# Minibinder variants against an integrase SAM-like domain protein

The target is an integrase SAM-like N-terminal domain-containing protein from Actinomycetes.

Target sequence: MHLDPEPAVLEAMLEGWALQQRTRFLRESTINPRIALVRRLARFTNEYPWQWDPAEVEAFFDDLRTRRPGRPLAVSTARNYQNDLRLFFEYITDTRYGWPSACNERFGRVPVQLLHEWNTITHTSEYEGAAERRPAHLRRSPSALRRRRRPRRGDPHTTTQGFARGAS

Starting binder sequence: MSEFEKNLKEIKDEVKNIEYLEEEDAKHLLGRLLYLGDSYLAEGGIISEDNKKLMEELEKKIEEHIEKVKKEKEKAQ

Computed backbone of the complex, before any changes:
């Protein structure tokens, strides 16, 4: 049980997303790793979903791809992770579930979609310059390092009062 | 090659390097495999006996690796 509004809202988001997926008849073995992936990103950034920016997501994927020397994460695996995070952000930005309003009222920030063509693998072959400019997209690595390590907030697990939807 | 078989091949290729996957990555790979099968069947697809066998073998190998890494992680802590 979380007493802080930030972790309480994150937990409610994850519970709601899991429920949405169960309603679509996805199994726990598919749902649980998706939930865990969002938690991995939260641990990496030490922030909450409504606070993240694209550079932090880019830094996360750079870390995943480089954490094992000589054994980078497979491109298809990275593509699937990006897709799962995109689905999470589709869920929490969908006004029908009330998350943007709740985050705005409690925190003055709303979650936004952070996975786009310019920072994901899914469209590299479709860009007119993809074959020409793949090396140029290496700018992500040098620029993202500075931004992904900037501490802007303390521990994302601070305790607060329960949030109405997240009180479950 | 169908989209189903292409995706299955990608998972098979990742399993070739299973020993290098961390626990969370292996769990995600398992979820990908199962979702591939579930979604294909839900769309009316038919999975050949050869592909069923392959998918079962991949599932078992991924599950065994997850248990191995979990056990090693517990010992290190």
């Amino acid at each position: 049980m979380h007493l802080d509004p930030e972790p309480a809202v994150l937990e409610a988001m994850l519970e709601g997303w899991a429920l949405q997926q169960r309603t679509r008849f996805l199994r726990e073995s598919t749902i649980n790793p998706r939930i865990a992936l969002v938690r991995r990103l939260a641990r990496f950034t030490n922030e909450y979903p409504w606070q993240w920016d694209p550079a932090e997501v880019e830094a996360f994927f750079d870390d995943l791809r480089t954490r094992r020397p000589g054994r980078p994460l497979a491109v298809s695996t990275a593509r699937n992770y990006q897709n799962d995070l995109r689905l999470f952000f589709e869920y929490i930005t969908d006004t029908r579930y009330g998350w943007p309003s709740a985050c705005n009222e409690r925190f003055g920030r709303v979650p936004v979609q952070l996975l786009h063509e310019w920072n994901t693998i899914t469209h590299t072959s479709e860009y007119e310059g993809a074959a020409e400019r793949r090396p140029a997209h290496l700018r992500r690595s040098p620029s993202a390092l500075r931004r992904r390590r900037r501490p802007r907030r303390g521990d994302p697990h601070t305790t607060t009062q329960g949030f109405a939807r997240g009180a479950s | 090659m169908s989209e189903f078989e292409k995706n299955l091949k990608e998972i098979k290729d990742e399993v070739k390097n299973i020993e290098y996957l961390e626990e969370e990555d292996a769990k995600h790979l398992l979820g990908r495999l199962l979702y591939l099968g579930d979604s294909y069947l839900a769309e009316g697809g038919i999975i050949s006996e050869d592909n069923k066998k392959l998918m079962e073998e991949l599932e078992k190998k991924i599950e065994e690796h997850i248990e191995k890494v979990k056990k090693e992680k517990e010992k290190a802590q």

All structures here are computed, and every effect on binding is a judgment drawn from a model's scoring of the interface, not a measurement.

## The second helix

The first variant changes binder His28 to Tyr, Tyr35 to Glu and Asp38 to Thr, and is predicted to bind worse than the starting design, which remains the baseline. Tyr28 keeps the histidine's contacts with target Pro33, Asn80, Tyr81 and Asp84. Glu35 trades aromatic packing against target Leu26 and Thr30 for a hydrogen bond to Thr30, and uncharged Thr38 gives up a salt bridge with target Arg27. Binder Gly31 and Leu34 also lose contacts, which may together outweigh a new salt bridge from binder Glu22 to target Arg40.

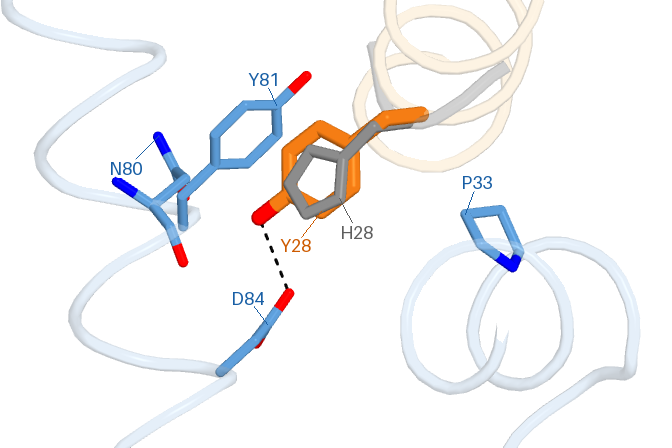
His28 to Tyr, with the old side chain in gray, the new one in orange and target Pro33, Asn80, Tyr81 and Asp84 in blue. Dashes in these pictures mark polar contacts in a single prediction; the text follows the consensus of the predictions, so the two can differ.

Changing Asn7 to Gln, Leu34 to Asn and Val69 to Ala has a positive predicted effect, and this variant becomes the baseline. Leu34 only rests against target Arg27, whereas the amide of Asn34 also hydrogen-bonds to Arg27 and to target Ser29. Binder positions 7 and 69 make no lasting target contact, so a better polar match at 34 is the likeliest explanation, although it is not tested alone.

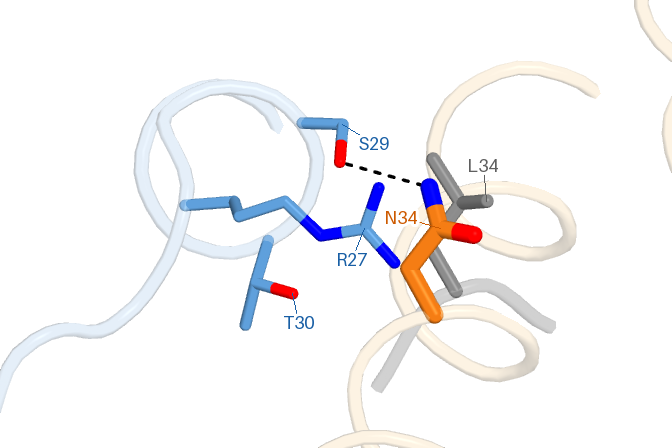
Leu34 to Asn, beside target Arg27, Ser29 and Thr30.

## The loop and its flanking helices

Asn17 to Glu is predicted to be neutral and is not kept. Asn17 has no stable partner, while the glutamate forms a salt bridge with target Arg71. Binder Glu24 meanwhile loses its bridge to target Arg43, so the two effects may cancel.

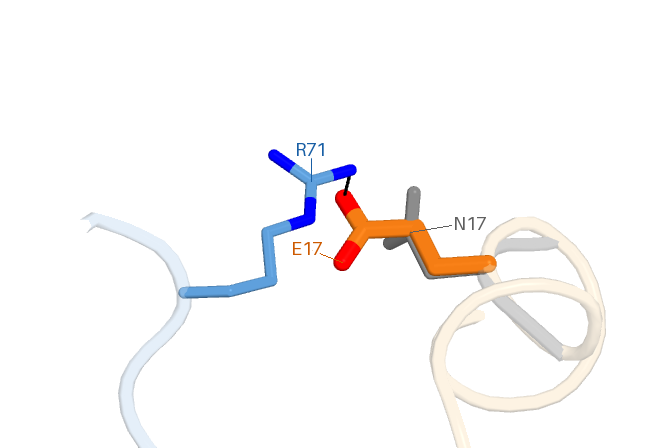
Asn17 to Glu, with target Arg71.

Glu22 to Gln is inferior by the score, leaving the baseline in place. This loop glutamate only grazes target Arg67 and Arg68. The glutamine lies against Arg68, but the bridge from binder Glu24 to target Arg43 disappears. Removing a negative charge near arginines may contribute to the decline.

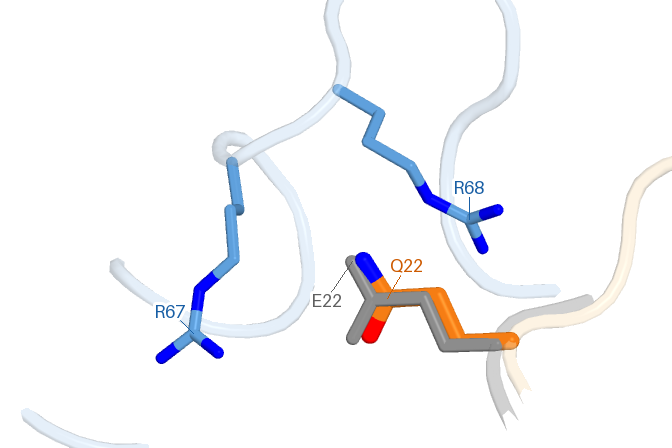
Glu22 to Gln, near target Arg67 and Arg68.

The variant with Glu24 to Lys, Tyr35 to Phe and Asp38 to Leu is predicted to bind far worse and is discarded. The model cannot place it reliably, so its contacts are unknown. In the baseline, Glu24 pairs with target Arg40 and Arg43, and Asp38 with target Arg27. Reversing one charge and removing the other plausibly costs more than losing the Tyr35 hydroxyl, but the changes are not separated.

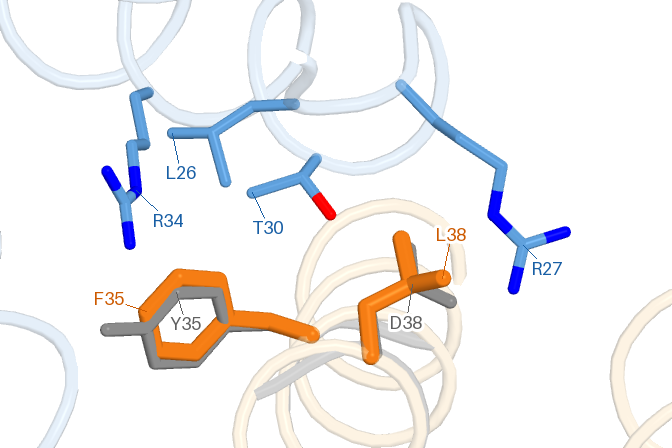
Tyr35 to Phe and Asp38 to Leu, overlaid on the baseline pose with target Leu26, Arg27, Thr30 and Arg34.

Glu22 to Tyr is level with the baseline by the score and is not adopted. The binder shifts, the ring settles against target Arg67 and Arg68, and binder Tyr20 gains packing on Arg68. Binder Glu24 loses both its salt bridges. Aromatic rings pack well against arginine, which may supply compensation that glutamine at 22 does not.

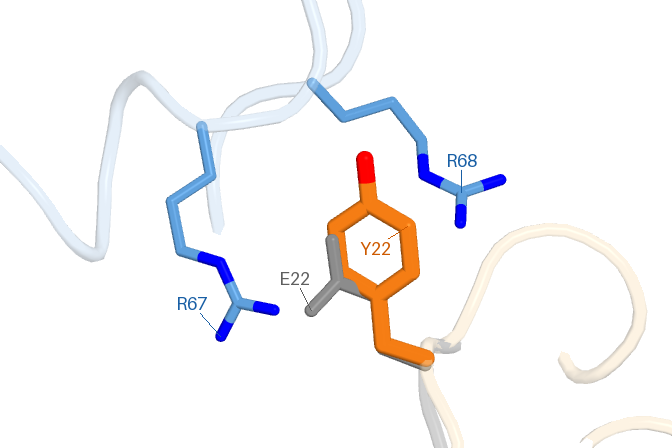
Glu22 to Tyr, with target Arg67 and Arg68.

Together, Glu10 to Gly, Glu24 to Thr and Lys27 to Arg are predicted to be strongly deleterious, and none is retained. No dependable pose emerges. Glycine removes the side chain that contacts target Ser76 and pairs with Arg79, and it may weaken the binder's first helix. Threonine cannot replace the Glu24 salt bridges, while binder Lys27 has little contact to lose.

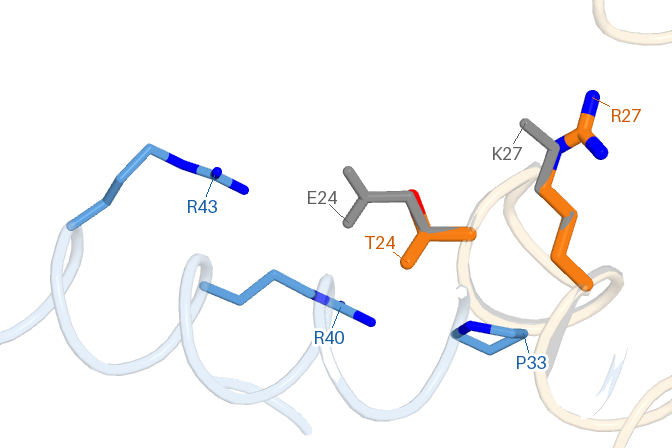
Glu24 to Thr and Lys27 to Arg, overlaid on the baseline pose with target Pro33, Arg40 and Arg43.

For Tyr20 to Gln, Glu22 to Leu and Asp25 to Met, the predicted effect is sharply negative, and the baseline stands. The variant's placement is uncertain. It lacks the ring that lies against target Arg71, as well as the Asp25 carboxylate that pairs with target Arg40 and hydrogen-bonds to Tyr81. Replacing two acids with hydrophobic residues probably suits this basic surface poorly.

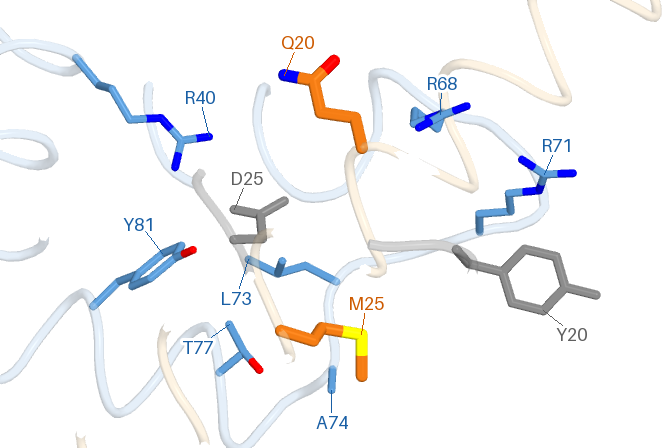
Asp25 to Met and Tyr20 to Gln, overlaid on the baseline pose with target residues including Arg40, Arg68, Arg71 and Tyr81.

## The middle of the interface

Combining Tyr20 to Gln, Gly31 to Leu and Arg32 to Leu gives a variant that is far inferior by the score and is dropped. It too lacks a credible pose. The baseline's Gly31 lies close enough for a backbone hydrogen bond to target Thr30, so a leucine may not fit. Arg32 contacts target Asn80, a polar partner less suited to leucine. The loss of the Tyr20 ring could also contribute.

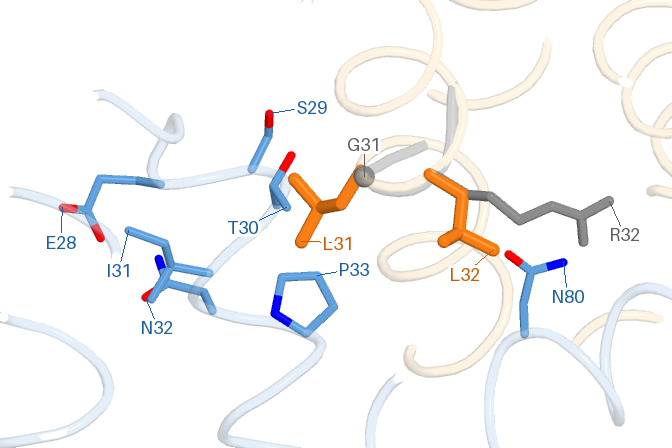
Arg32 to Leu and Gly31 to Leu, overlaid on the baseline pose with target Glu28 through Pro33 and Asn80.

With Lys27 to Pro, the binder is predicted to bind better, and the change enters the baseline. Both residues only brush target Ser29 and Pro33, so direct contacts do not explain the gain. The pose shifts, and binder Glu22 comes to rest against target Arg67. Proline may reshape the early part of the second helix, and it also removes a positive charge near an arginine-rich surface.

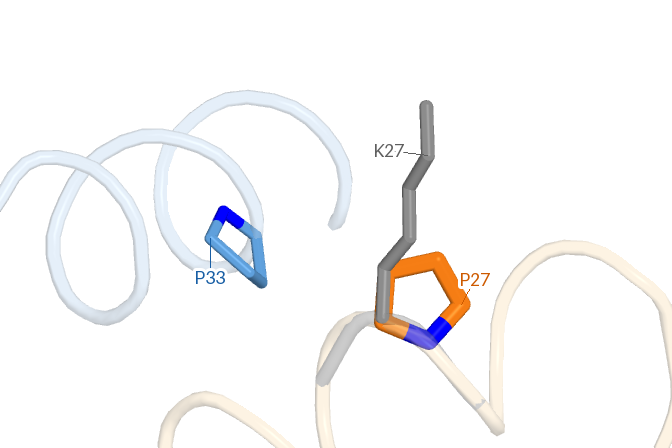
Lys27 to Pro beside target Pro33, with the previous binder overlaid on the new pose.

Leu21 to Asn, Glu24 to Gln and His28 to Phe are jointly predicted to be highly deleterious and are set aside. The model finds no convincing arrangement for the complex. Leu21 has little target contact, but Gln24 lacks the charge for target Arg40 and Arg43, and the Phe28 ring cannot hydrogen-bond to target Asp84. Their individual effects remain unresolved.

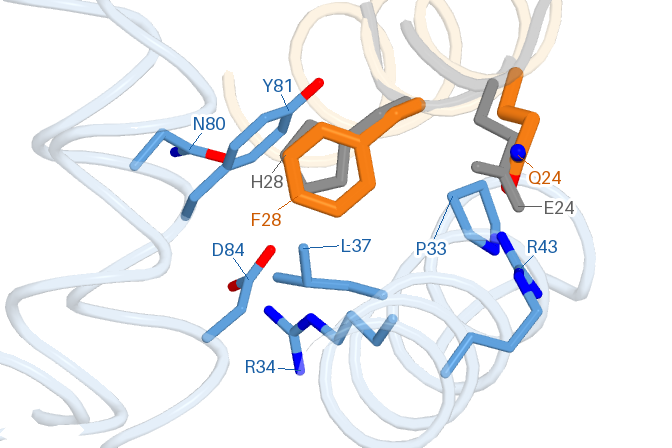
His28 to Phe and Glu24 to Gln, overlaid on the baseline pose with target residues including Pro33, Arg43, Tyr81 and Asp84.

The variant carrying Tyr20 to Phe, His28 to Tyr and Tyr35 to Gln is predicted to bind worse and is not kept. Phe20 still packs against target Arg71 but loses the hydrogen bond to it. Tyr28 preserves the histidine's partners and adds a bond to the backbone of target Asn80. Gln35 bonds to target Thr30 but gives up the packing there and on Leu26, and binder Asn34 loses its bond to target Arg27. Both variants with a polar, nonaromatic residue at 35 thus decline, though both also contain Tyr28.

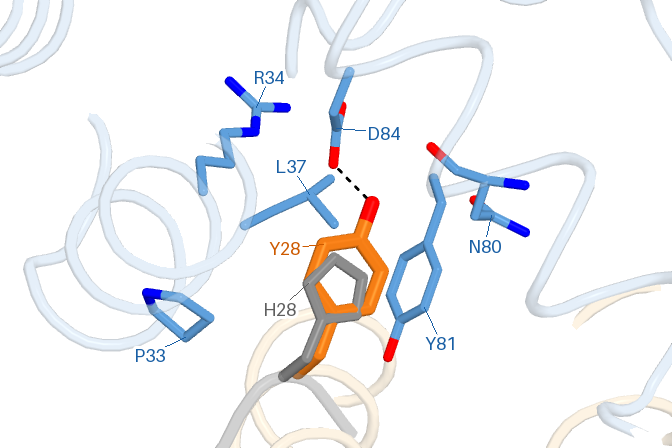
His28 to Tyr, among target Pro33, Arg34, Leu37, Asn80, Tyr81 and Asp84.

## The loop and second helix revisited

Changing Asn17 to Glu, Glu22 to Asp and His65 to Gln is predicted to be beneficial, and all three pass into the baseline. Glu17 again pairs with target Arg71. The shorter Asp22 keeps the salt bridge with target Arg67 but loses one that Glu22 has by now formed with Arg40, along with some packing. Position 65 makes no persistent target contact. Since Glu17 alone is neutral in an earlier background, the gain cannot be assigned to one change.

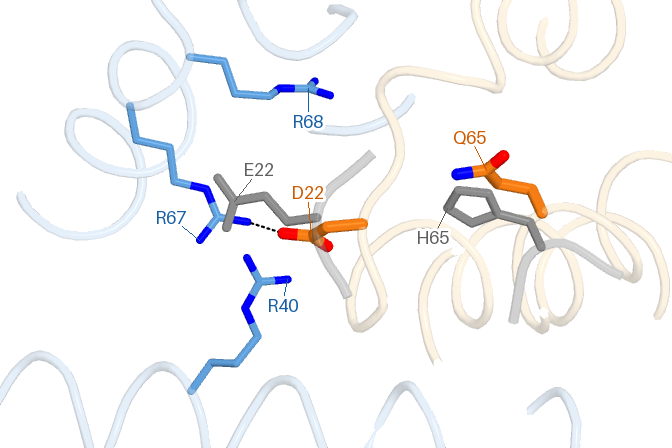
Glu22 to Asp and His65 to Gln, shown with target Arg40, Arg67 and Arg68.

The combination of Tyr20 to Phe, His28 to Tyr and Asn34 to Asp has a negative predicted effect and is not carried forward. Phe20 and Tyr28 retain their predecessors' partners, while Asp34 forms a salt bridge with target Arg27 and keeps the bond to Ser29. These contacts offer no clear reason for the decline. All three variants containing Tyr28 are inferior by the score, but none isolates it.

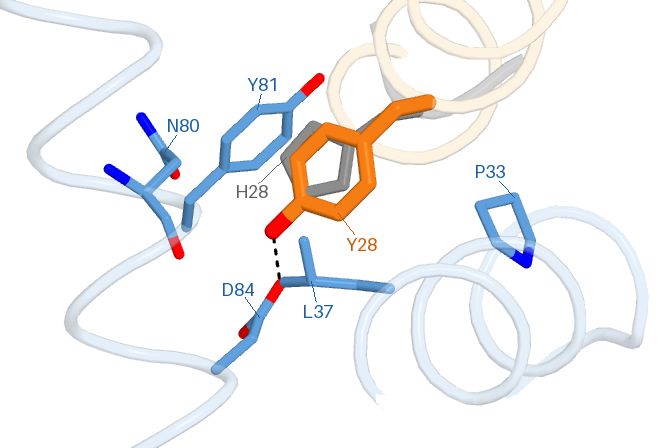
His28 to Tyr, with target Pro33, Leu37, Asn80, Tyr81 and Asp84.

Asp38 to Glu is predicted to bind much worse, so the aspartate stays. The glutamate still forms a salt bridge with target Arg27 and now packs against it, but binder Asn34 loses both its hydrogen bond and its packing with that arginine. The extra methylene probably disturbs an arrangement in which two short side chains share one partner.

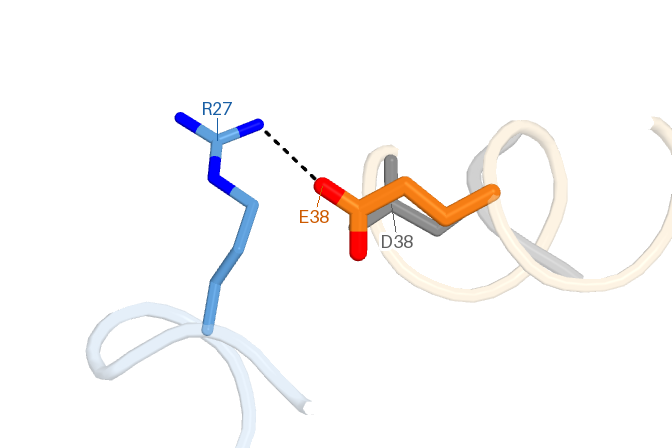
Asp38 to Glu, with target Arg27.

His28 to Asn has a neutral predicted effect, and the baseline keeps histidine. The smaller asparagine stays against target Pro33 and Tyr81 but loses the contacts with Asn80 and Asp84, while binder Glu14 gains a hydrogen bond to target Ser76. The bond to Asp84 therefore appears dispensable in this background.

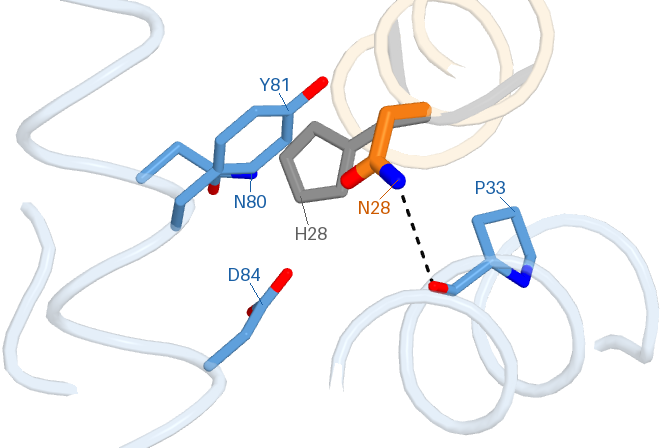
His28 to Asn, with target Pro33, Asn80, Tyr81 and Asp84.

Asp22 to His is far inferior by the score and is not retained. Histidine hydrogen-bonds to target Arg67 and lies against it, but the salt bridge is gone. Binder Glu14 again bonds to target Ser76. The lost charge probably matters, although the earlier neutral result for tyrosine suggests that shape and pose count too.

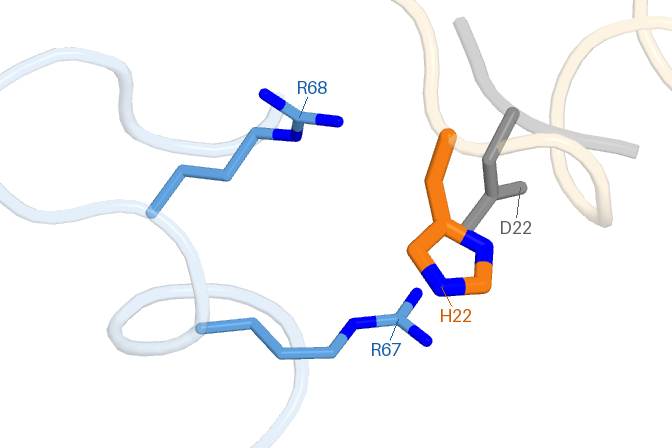
Asp22 to His, near target Arg67 and Arg68.

## What the predictions favor

The best design carries Gln7, Glu17, Asp22, Pro27, Asn34, Gln65 and Ala69. Its interface is modelled with confidence, and it is predicted to bind far better than the starting design.

Final binder sequence: MSEFEKQLKEIKDEVKEIEYLDEEDAPHLLGRLNYLGDSYLAEGGIISEDNKKLMEELEKKIEEQIEKAKKEKEKAQ

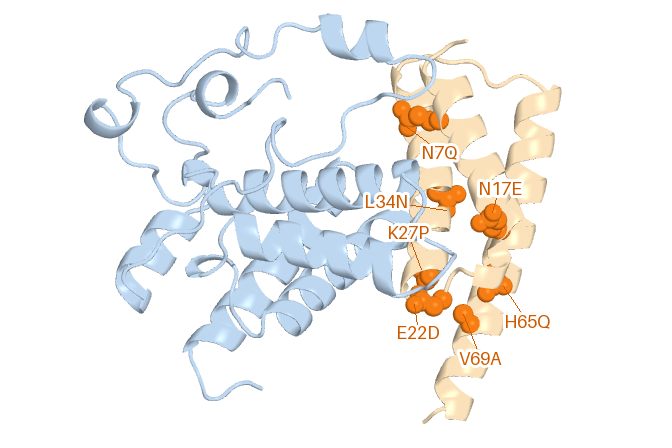
The final complex, with the target in pale blue, the binder in pale orange and side chains that differ from the start as orange spheres.

The predictions favor an acidic binder face matched to the target's arginines. Binder Glu10 pairs with target Arg79, Glu17 with Arg71, Asp22 with Arg67, Glu24 with Arg40 and Arg43, Asp25 with Arg40, and Asp38 with Arg27. Single changes give the clearest support at 22 and 38. At 38 length matters as well as charge, and the short aspartate appears to leave room for a hydrogen-bonding Asn34.

Among the other binder positions, proline is preferred to lysine at 27, and either histidine or asparagine serves at 28, against target Pro33 and Tyr81. Combined changes suggest, less firmly, keeping Tyr20 against target Arg71, Tyr35 against Leu26 and Thr30, Gly31 at its close approach to Thr30, and Arg32 by Thr77 and Asn80.

The predictions argue against Glu at 38 and His or Gln at 22. More tentatively, they disfavor removing the acids at 10, 24 and 25, placing Tyr or Phe at 28, and adding bulk at 31. An extra salt bridge or hydrogen bond is not enough by itself, particularly when it comes at the expense of an existing one.